Mutating a minibinder against a LytTR family regulator

The target is a LytTR family transcriptional regulator from Eubacteriales.

Target sequence: MKLELIRIAKKKDEKIQIYYKEQSSLIQRIVELVEAEDIERLEGSNDKAEKVPIKISEILYFEAVDKRVFAYLKSEVYQVHYSLSEIEHHFKSHGFVRINKSTVINIYHIETIRPELNMRVKAILDNKEFLFINRTYKRQFEKFLKERITR

Starting binder sequence: MDEFVAALVRALMPYFRKMGRRERRKAAAAIAEKYGLDPELAERVEEVVVENDEEFLEELEEWVEERSQ

The two are predicted to dock like this:
């Protein structure tokens, strides 16, 4: 079995292609891993208290506001029933890392990272919003990035 | 002349801390428009909320006073 890794332009969407004759146990496990990554969803609530399934990969960041936690997508916001600590623990593999007391960011939605004065970091997301990584969380954030991007 | 706007921003800080990020940024932008402040107000409010530090709030008030004149 040959493995090919093909580098594509940053603007192109990544894909996985498997050429197979029979679905061996190895191929089935790879398919299951890929589908589990794509299928993972959270239950959220909209502003009408209606329950909505949310793709975890579509969440840009979580914010805690007045003892409630909200998931922020490109233009929608939903309340979720996880603490920020639970999010850090359970969704680390999806790229979520704490950047201050009230915010957990998805690093895979960061478009630009810009250093700021006084050791702060500004992250610009792919929907053009910005978030601040404060001084206390900067080392944790940079370590998290290094482990996931440069490895 | 107009310490009023700086005092208003300080008085609104507890409300900003209870808003979600997108609503908070909209509110800060509306205040900047109403009182002729630089749209940068939204970024400065975010810094105060995130740091939750009196020194950052004092810097914000000074920034507002300089720009409201």
């Amino acid at each position: 079995m040959k493995l090919e890794l093909i580098r594509i332009a940053k603007k192109k969407d990544e894909k996985i292609q498997i050429y197979y004759k029979e679905q061996s146990s190895l191929i089935q496990r790879i398919v299951e891993l890929v589908e589990a990554e794509d299928i993972e969803r959270l239950e959220g609530s909209n502003d009408k208290a209606e329950k909505v399934p949310i793709k975890i990969s579509e969440i840009l960041y979580f914010e805690a506001v007045d003892k409630r936690v909200f998931a922020y997508l490109k233009s929608e916001v939903y309340q979720v029933h996880y603490s920020l600590s639970e999010i850090e623990h359970h969704f680390k593999s999806h790229g979520f890392v704490r950047i201050n007391k009230s915010t957990v960011i998805n690093i895979y939605h960061i478009e630009t990272i810009r250093p700021e004065l006084n050791m702060r970091v500004k992250a610009i997301l792919d929907n053009k919003e910005f978030l601040f990584i404060n001084r206390t969380y900067k080392r944790q954030f940079e370590k998290f990035l290094k482990e996931r991007i440069t490895r | 002349m107009d310490e009023f706007v700086a005092a208003l921003v300080r008085a609104l800080m507890p409300y900003f801390r209870k808003m979600g990020r997108r609503e908070r940024r909209k509110a800060a932008a509306a205040i900047a428009e109403k009182y002729g402040l630089d749209p940068e107000l939204a970024e400065r409010v975010e810094e105060v909320v995130v740091e939750n530090d009196e020194e950052f709030l004092e810097e914000l008030e000074e920034w507002v006073e300089e720009r409201s004149q």

Every structure and effect described here comes from computational prediction, and none has been measured.

The first round makes R21D in the binder's second helix. R21 lies against target Y61, E63 and L131, forms a salt bridge with E63, and hydrogen-bonds to T103, with backbone hydrogen bonds to E63 and Y72. R21D makes for a far worse predicted binder. The variant cannot be placed reliably, plausibly because a short acid loses arginine's reach and repels target E63. The starting design remains the incumbent, the best so far.

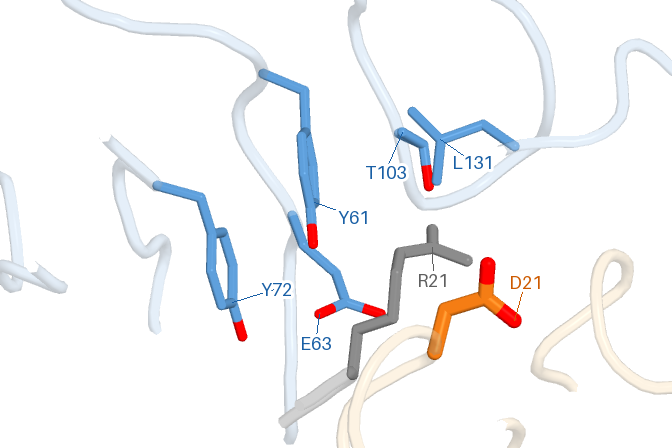
R21D beside target Y61, E63, Y72, T103 and L131, with the old side chain gray, the new one orange and target residues blue. Dashes in these pictures mark polar contacts in a single prediction; the text goes by what most predictions agree on, which may be fewer bonds.

Next comes R22L. Binder R22 rests on target Y72 and V77, pairs with E129 and hydrogen-bonds to the L73 backbone. If you make this mutation, predicted binding goes down. Leucine still touches Y72 and V77, but the polar links vanish and the binder shifts, suggesting that hydrophobic contact alone cannot replace arginine's charged tip.

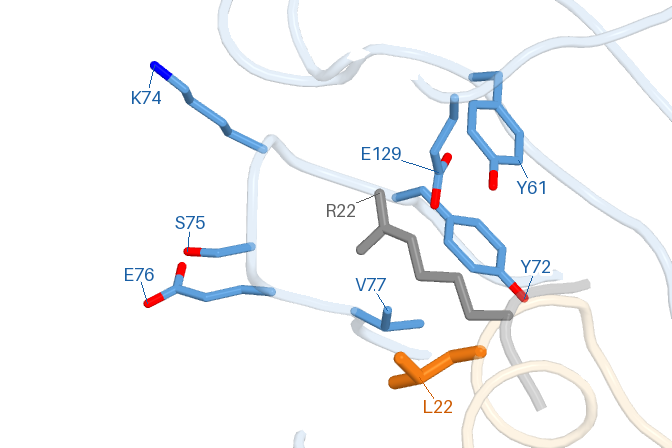
R22L near target Y72, V77 and E129.

Round three combines M19Y, R22M and R25I. Binder M19 grazes target V65, R22 pairs with target E129, and R25 contacts target F130 and bonds to its backbone. In this variant, the binder's modelled hold is far weaker. No dependable pose emerges. Losing the charge of R22 may contribute, though the mutations cannot be separated.

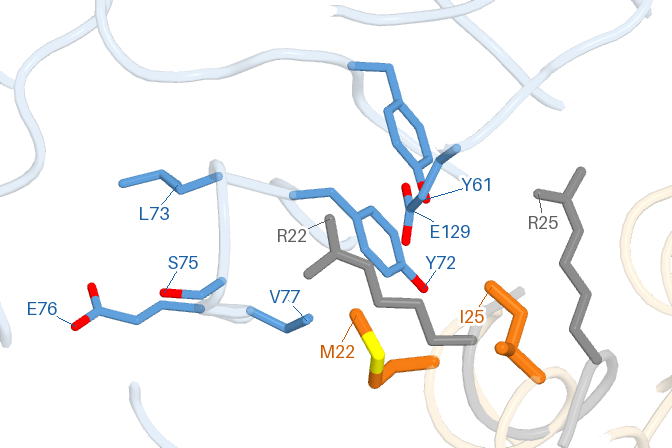
R22M and R25I near target Y72, L73, V77 and E129.

Round four pairs R22T with E51T, replacing the same arginine and a third-helix glutamate that brushes target N134. The variant shows sharply reduced predicted binding. Its placement is uncertain. Threonine probably cannot reproduce the reach of R22 to target L73 and E129, although E51T may also matter.

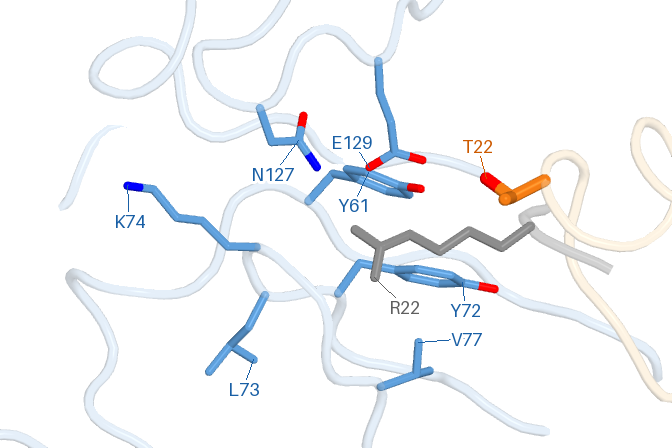
R22T, overlaid on the earlier design's pose, near target Y72, L73, V77 and E129.

Round five makes R25Q and S68A. Binder R25 bonds to the backbone of target F130, while S68, in the fourth helix, has no lasting target contact. According to the model, the pair increases binding. Q25 only skims F130, and binder R21 now takes up a bond to that backbone, switching its salt bridge from target E63 to E129 and releasing T103. Removing a neighboring positive charge may let R21 settle differently, but neither mutation is tested alone. Both pass into the new incumbent.

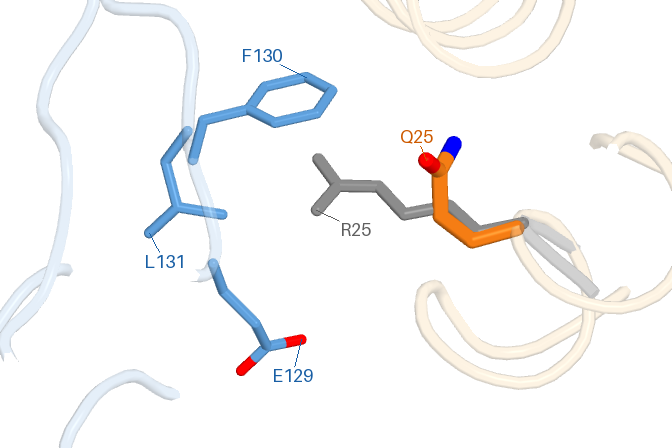
R25Q beside target E129, F130 and L131.

Round six tries V50L and W63Y. Binder V50, in the third helix, sits against target N100, and W63 makes no steady contact. Together they make for a worse predicted binder. L50 reaches further, adding target R120, F132 and N134, but binder E47 loses its salt bridge to R120. The extra bulk may disturb that pairing, so more contact need not mean a better fit.

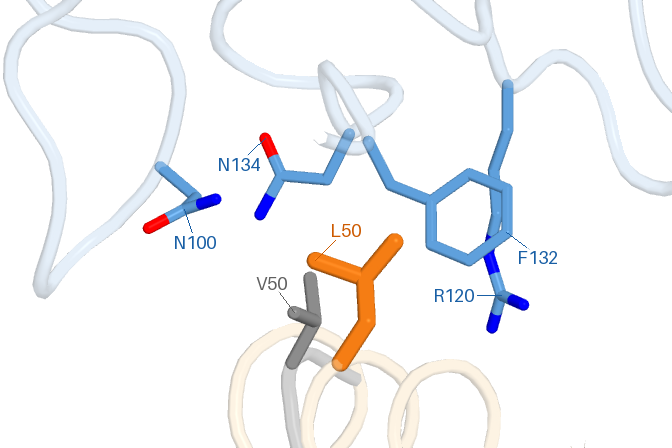
V50L among target N100, R120, F132 and N134.

Round seven brings R24Y, E43L and E47K. The original residues form salt bridges with target E63, K122 and R120, respectively. If you make these mutations, computed binding falls steeply. The model finds no convincing arrangement. Lost charge complementarity is a likely cause, with E47K also putting a positive charge where target R120 had an acidic partner.

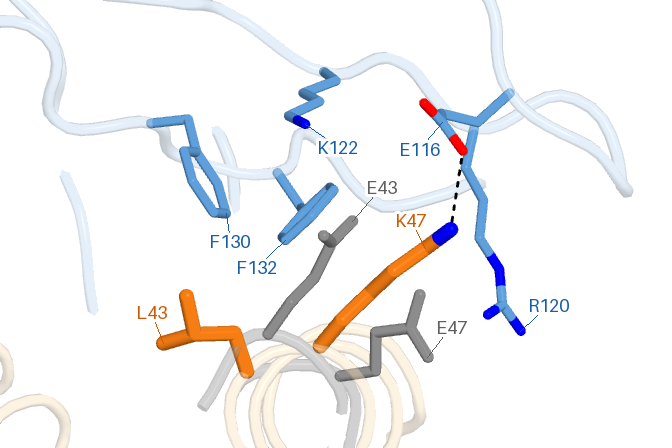
E43L and E47K near target R120, K122, F130 and F132.

Round eight combines G20K, R21Q and V50F. Binder G20, in a loop, lightly touches target E63, V65 and Y72; R21 lies on target Y61 and L131 and pairs with E129; V50 meets target N100. The variant's hold is predicted to be much weaker. Without a trustworthy pose, the loss of R21 is a reasonable suspect, but added bulk at either other site could contribute.

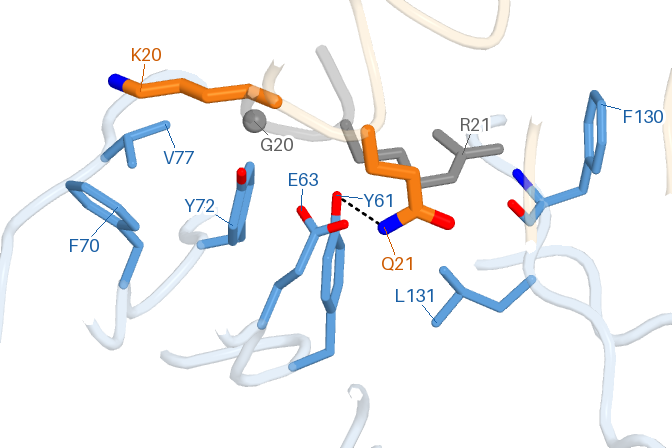
R21Q and G20K near target Y61, E63, Y72 and L131.

Round nine makes R21M and E43I. Binder R21 links to target E129 and the F130 backbone, while E43 pairs with target K122 and touches F130 and F132. This variant shows greatly reduced binding in the prediction. M21 still lies on target Y61 and L131, and I43 on F130, but their salt bridges are gone, as is the one from binder E47 to target R120. Nonpolar packing seems a poor substitute for these charge pairs.

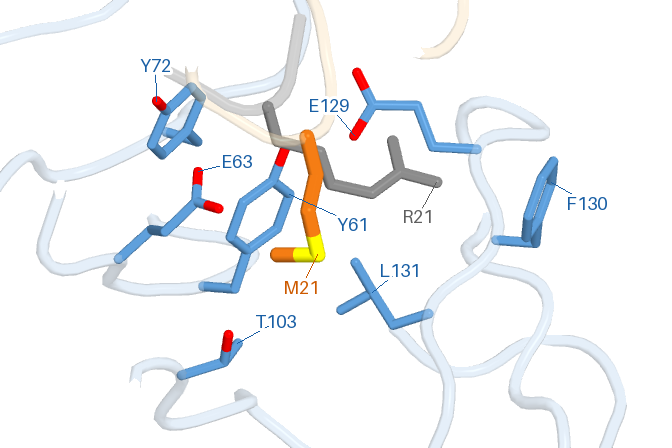
R21M among target Y61, E63, T103, E129 and L131.

Round ten makes K34R, at a second-helix position with no stable target contact. According to the model, binding is essentially unaffected. Arginine also finds no partner, as might be expected of a conservative swap outside the interface. The incumbent keeps K34.

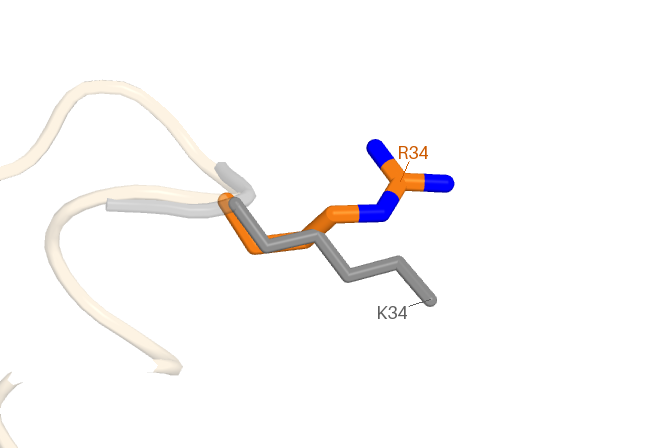
K34R, with no target residue close enough to draw.

Round eleven pairs G20F with R21E, changing the glycine near target V65 and the arginine paired with target E129. The pair makes for a much poorer binder in the model. No reliable pose is found. An acid near target E63 and E129 is probably repelled, echoing R21D, and the phenylalanine's own effect is unknown.

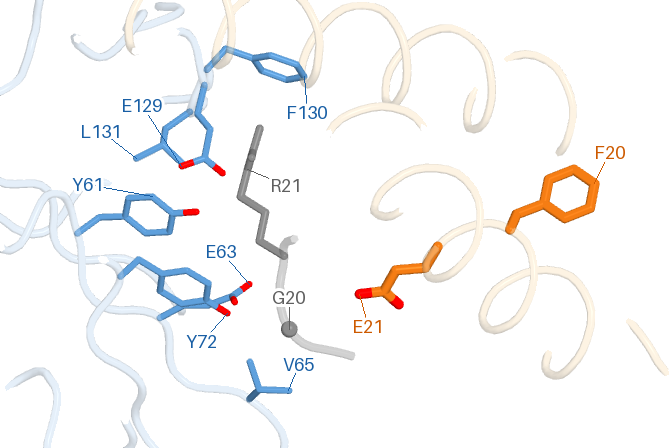
R21E and G20F, overlaid on the earlier design's pose, near target Y61, E63, V65 and E129.

Round twelve tries G20H and R22I. Binder G20 has only glancing contacts, whereas R22 engages target Y72, L73 and E129. If you make both mutations, expected binding drops a long way. The complex is too uncertain to read, but the result fits the other uncharged replacements of R22.

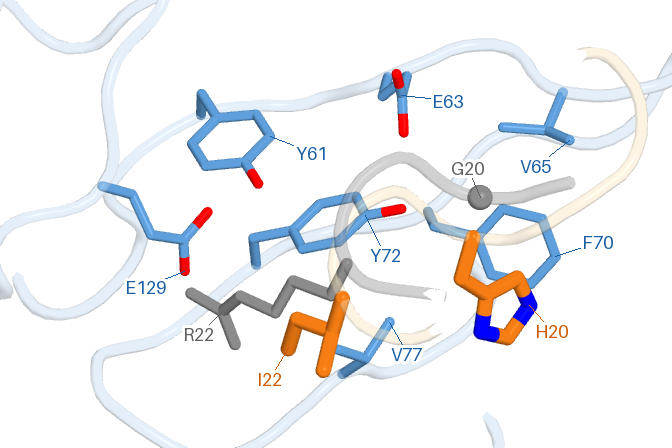
R22I and G20H near target F70, Y72, V77 and E129.

Round thirteen combines G20E, E46Q and F56T. Binder G20 skims target E63, V65 and Y72, E46 rests on target F130 and F132, and F56 brushes target N118 and R120. In this variant, the predicted hold is stronger. E20 lies against target F70 and Y72 and hydrogen-bonds to Y72, while Q46 and T56 make no steady contact. Binder K18 gains a backbone hydrogen bond to target R68, and binder R21 moves its salt bridge back to target E63. The new loop contacts offer a plausible explanation, though G20E is not isolated. All three mutations enter the incumbent.

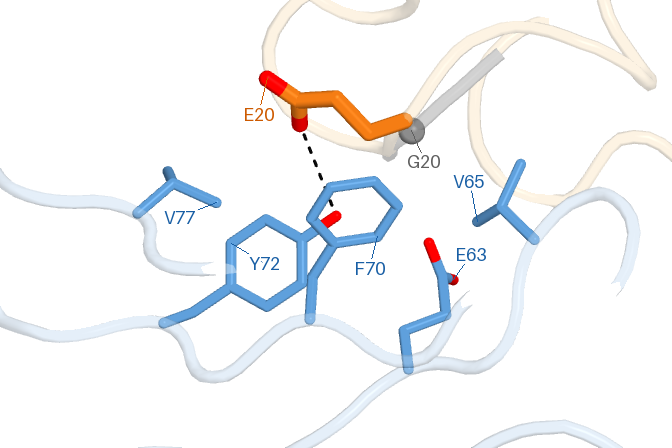
G20E beside target E63, V65, F70 and Y72.

Round fourteen makes T56F, returning phenylalanine to a fourth-helix site where threonine has no steady partner. The variant shows improved predicted binding and becomes the incumbent. F56 now nestles against target R120 and F132, and binder E55 gains salt bridges to target R120 and R135. An aromatic ring suits both arginine and phenylalanine neighbors and may steady this helix. The previous gain therefore probably came despite F56T.

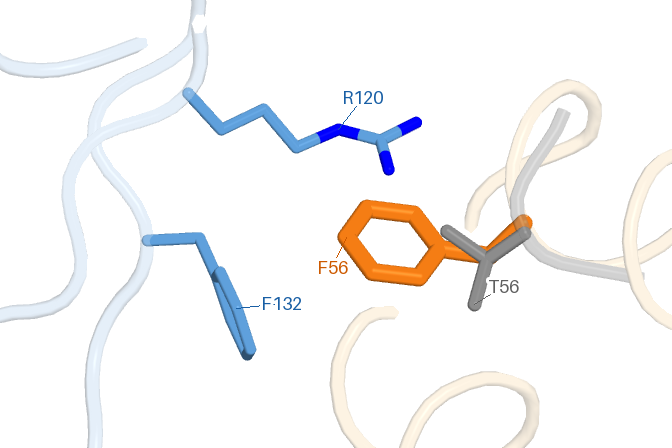
T56F beside target R120 and F132.

Round fifteen pairs R22Q with D53L. Binder R22 lies on target Y72 and V77, bonds to the L73 and E76 backbones and pairs with E129; binder D53, in a loop, grazes target R120. The model says these mutations greatly decrease binding. It cannot place the variant with confidence. Even polar glutamine seems unable to stand in for arginine, though D53L may share the blame.

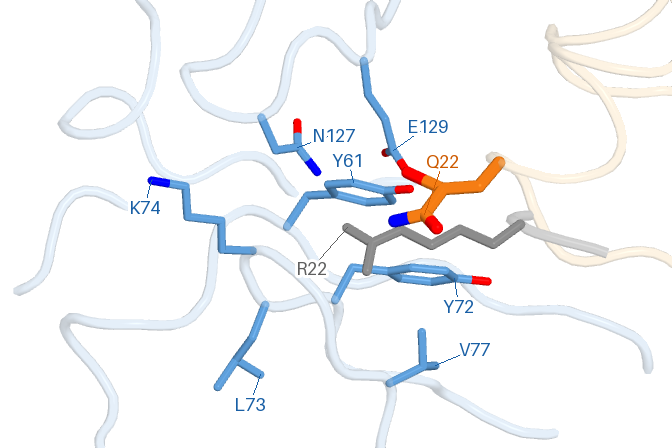
R22Q near target Y72, L73, V77 and E129.

Round sixteen makes E20T, R24K and Q25E. Binder E20 contacts target F70 and Y72, R24 pairs with target E63, and Q25 hydrogen-bonds to target E129. The combination makes for a far worse predicted binder. T20 keeps F70 but loses Y72, K24 scarcely reaches E63, and E25 sets its negative charge beside E129. Each change could plausibly add to the loss.

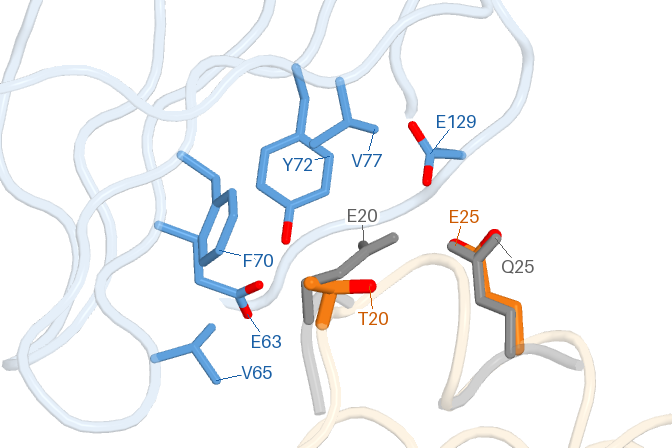
E20T and Q25E near target F70, Y72 and E129.

The best design is the incumbent from round fourteen, carrying G20E, R25Q, E46Q and S68A, with F56 restored. It is predicted to bind far better than the start, through a confidently modelled interface.

Final binder sequence: MDEFVAALVRALMPYFRKMERRERQKAAAAIAEKYGLDPELAERVQEVVVENDEEFLEELEEWVEERAQ

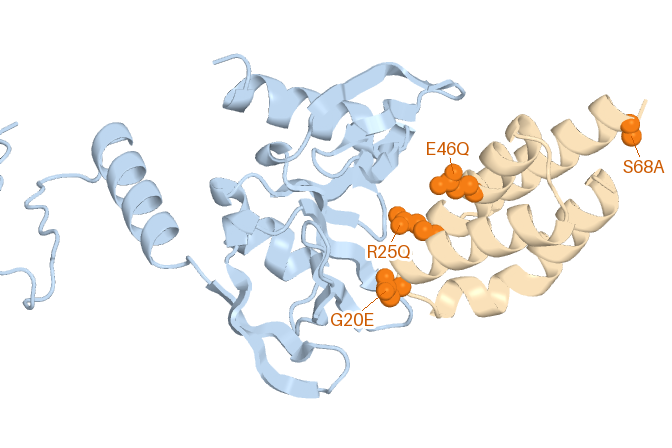
The whole final complex, with the target pale blue, the binder pale orange and side chains that differ from the start as orange spheres.

The predictions favor a binder with arginines at 21, 22 and 24. R21 and R22 lie across the target's strand residues Y61, Y72, V77 and L131 and bond to its backbone, while together with R24 they answer the charges of target E63 and E129. Beside them, the favored design has glutamate at 20 against target F70 and Y72, and neutral glutamine at 25, though each arrived with other mutations. At a second patch, the predictions prefer phenylalanine at 56 against target R120 and F132, with binder E55 and E59 pairing with R120, and E55 also with target R135.

The clearest thing to avoid is replacing binder R21 or R22, since every variant that does so is predicted to bind less well. Combined mutations also argue, less directly, against replacing R24, placing an acid at 25, enlarging V50, or removing the acids at 43 and 47.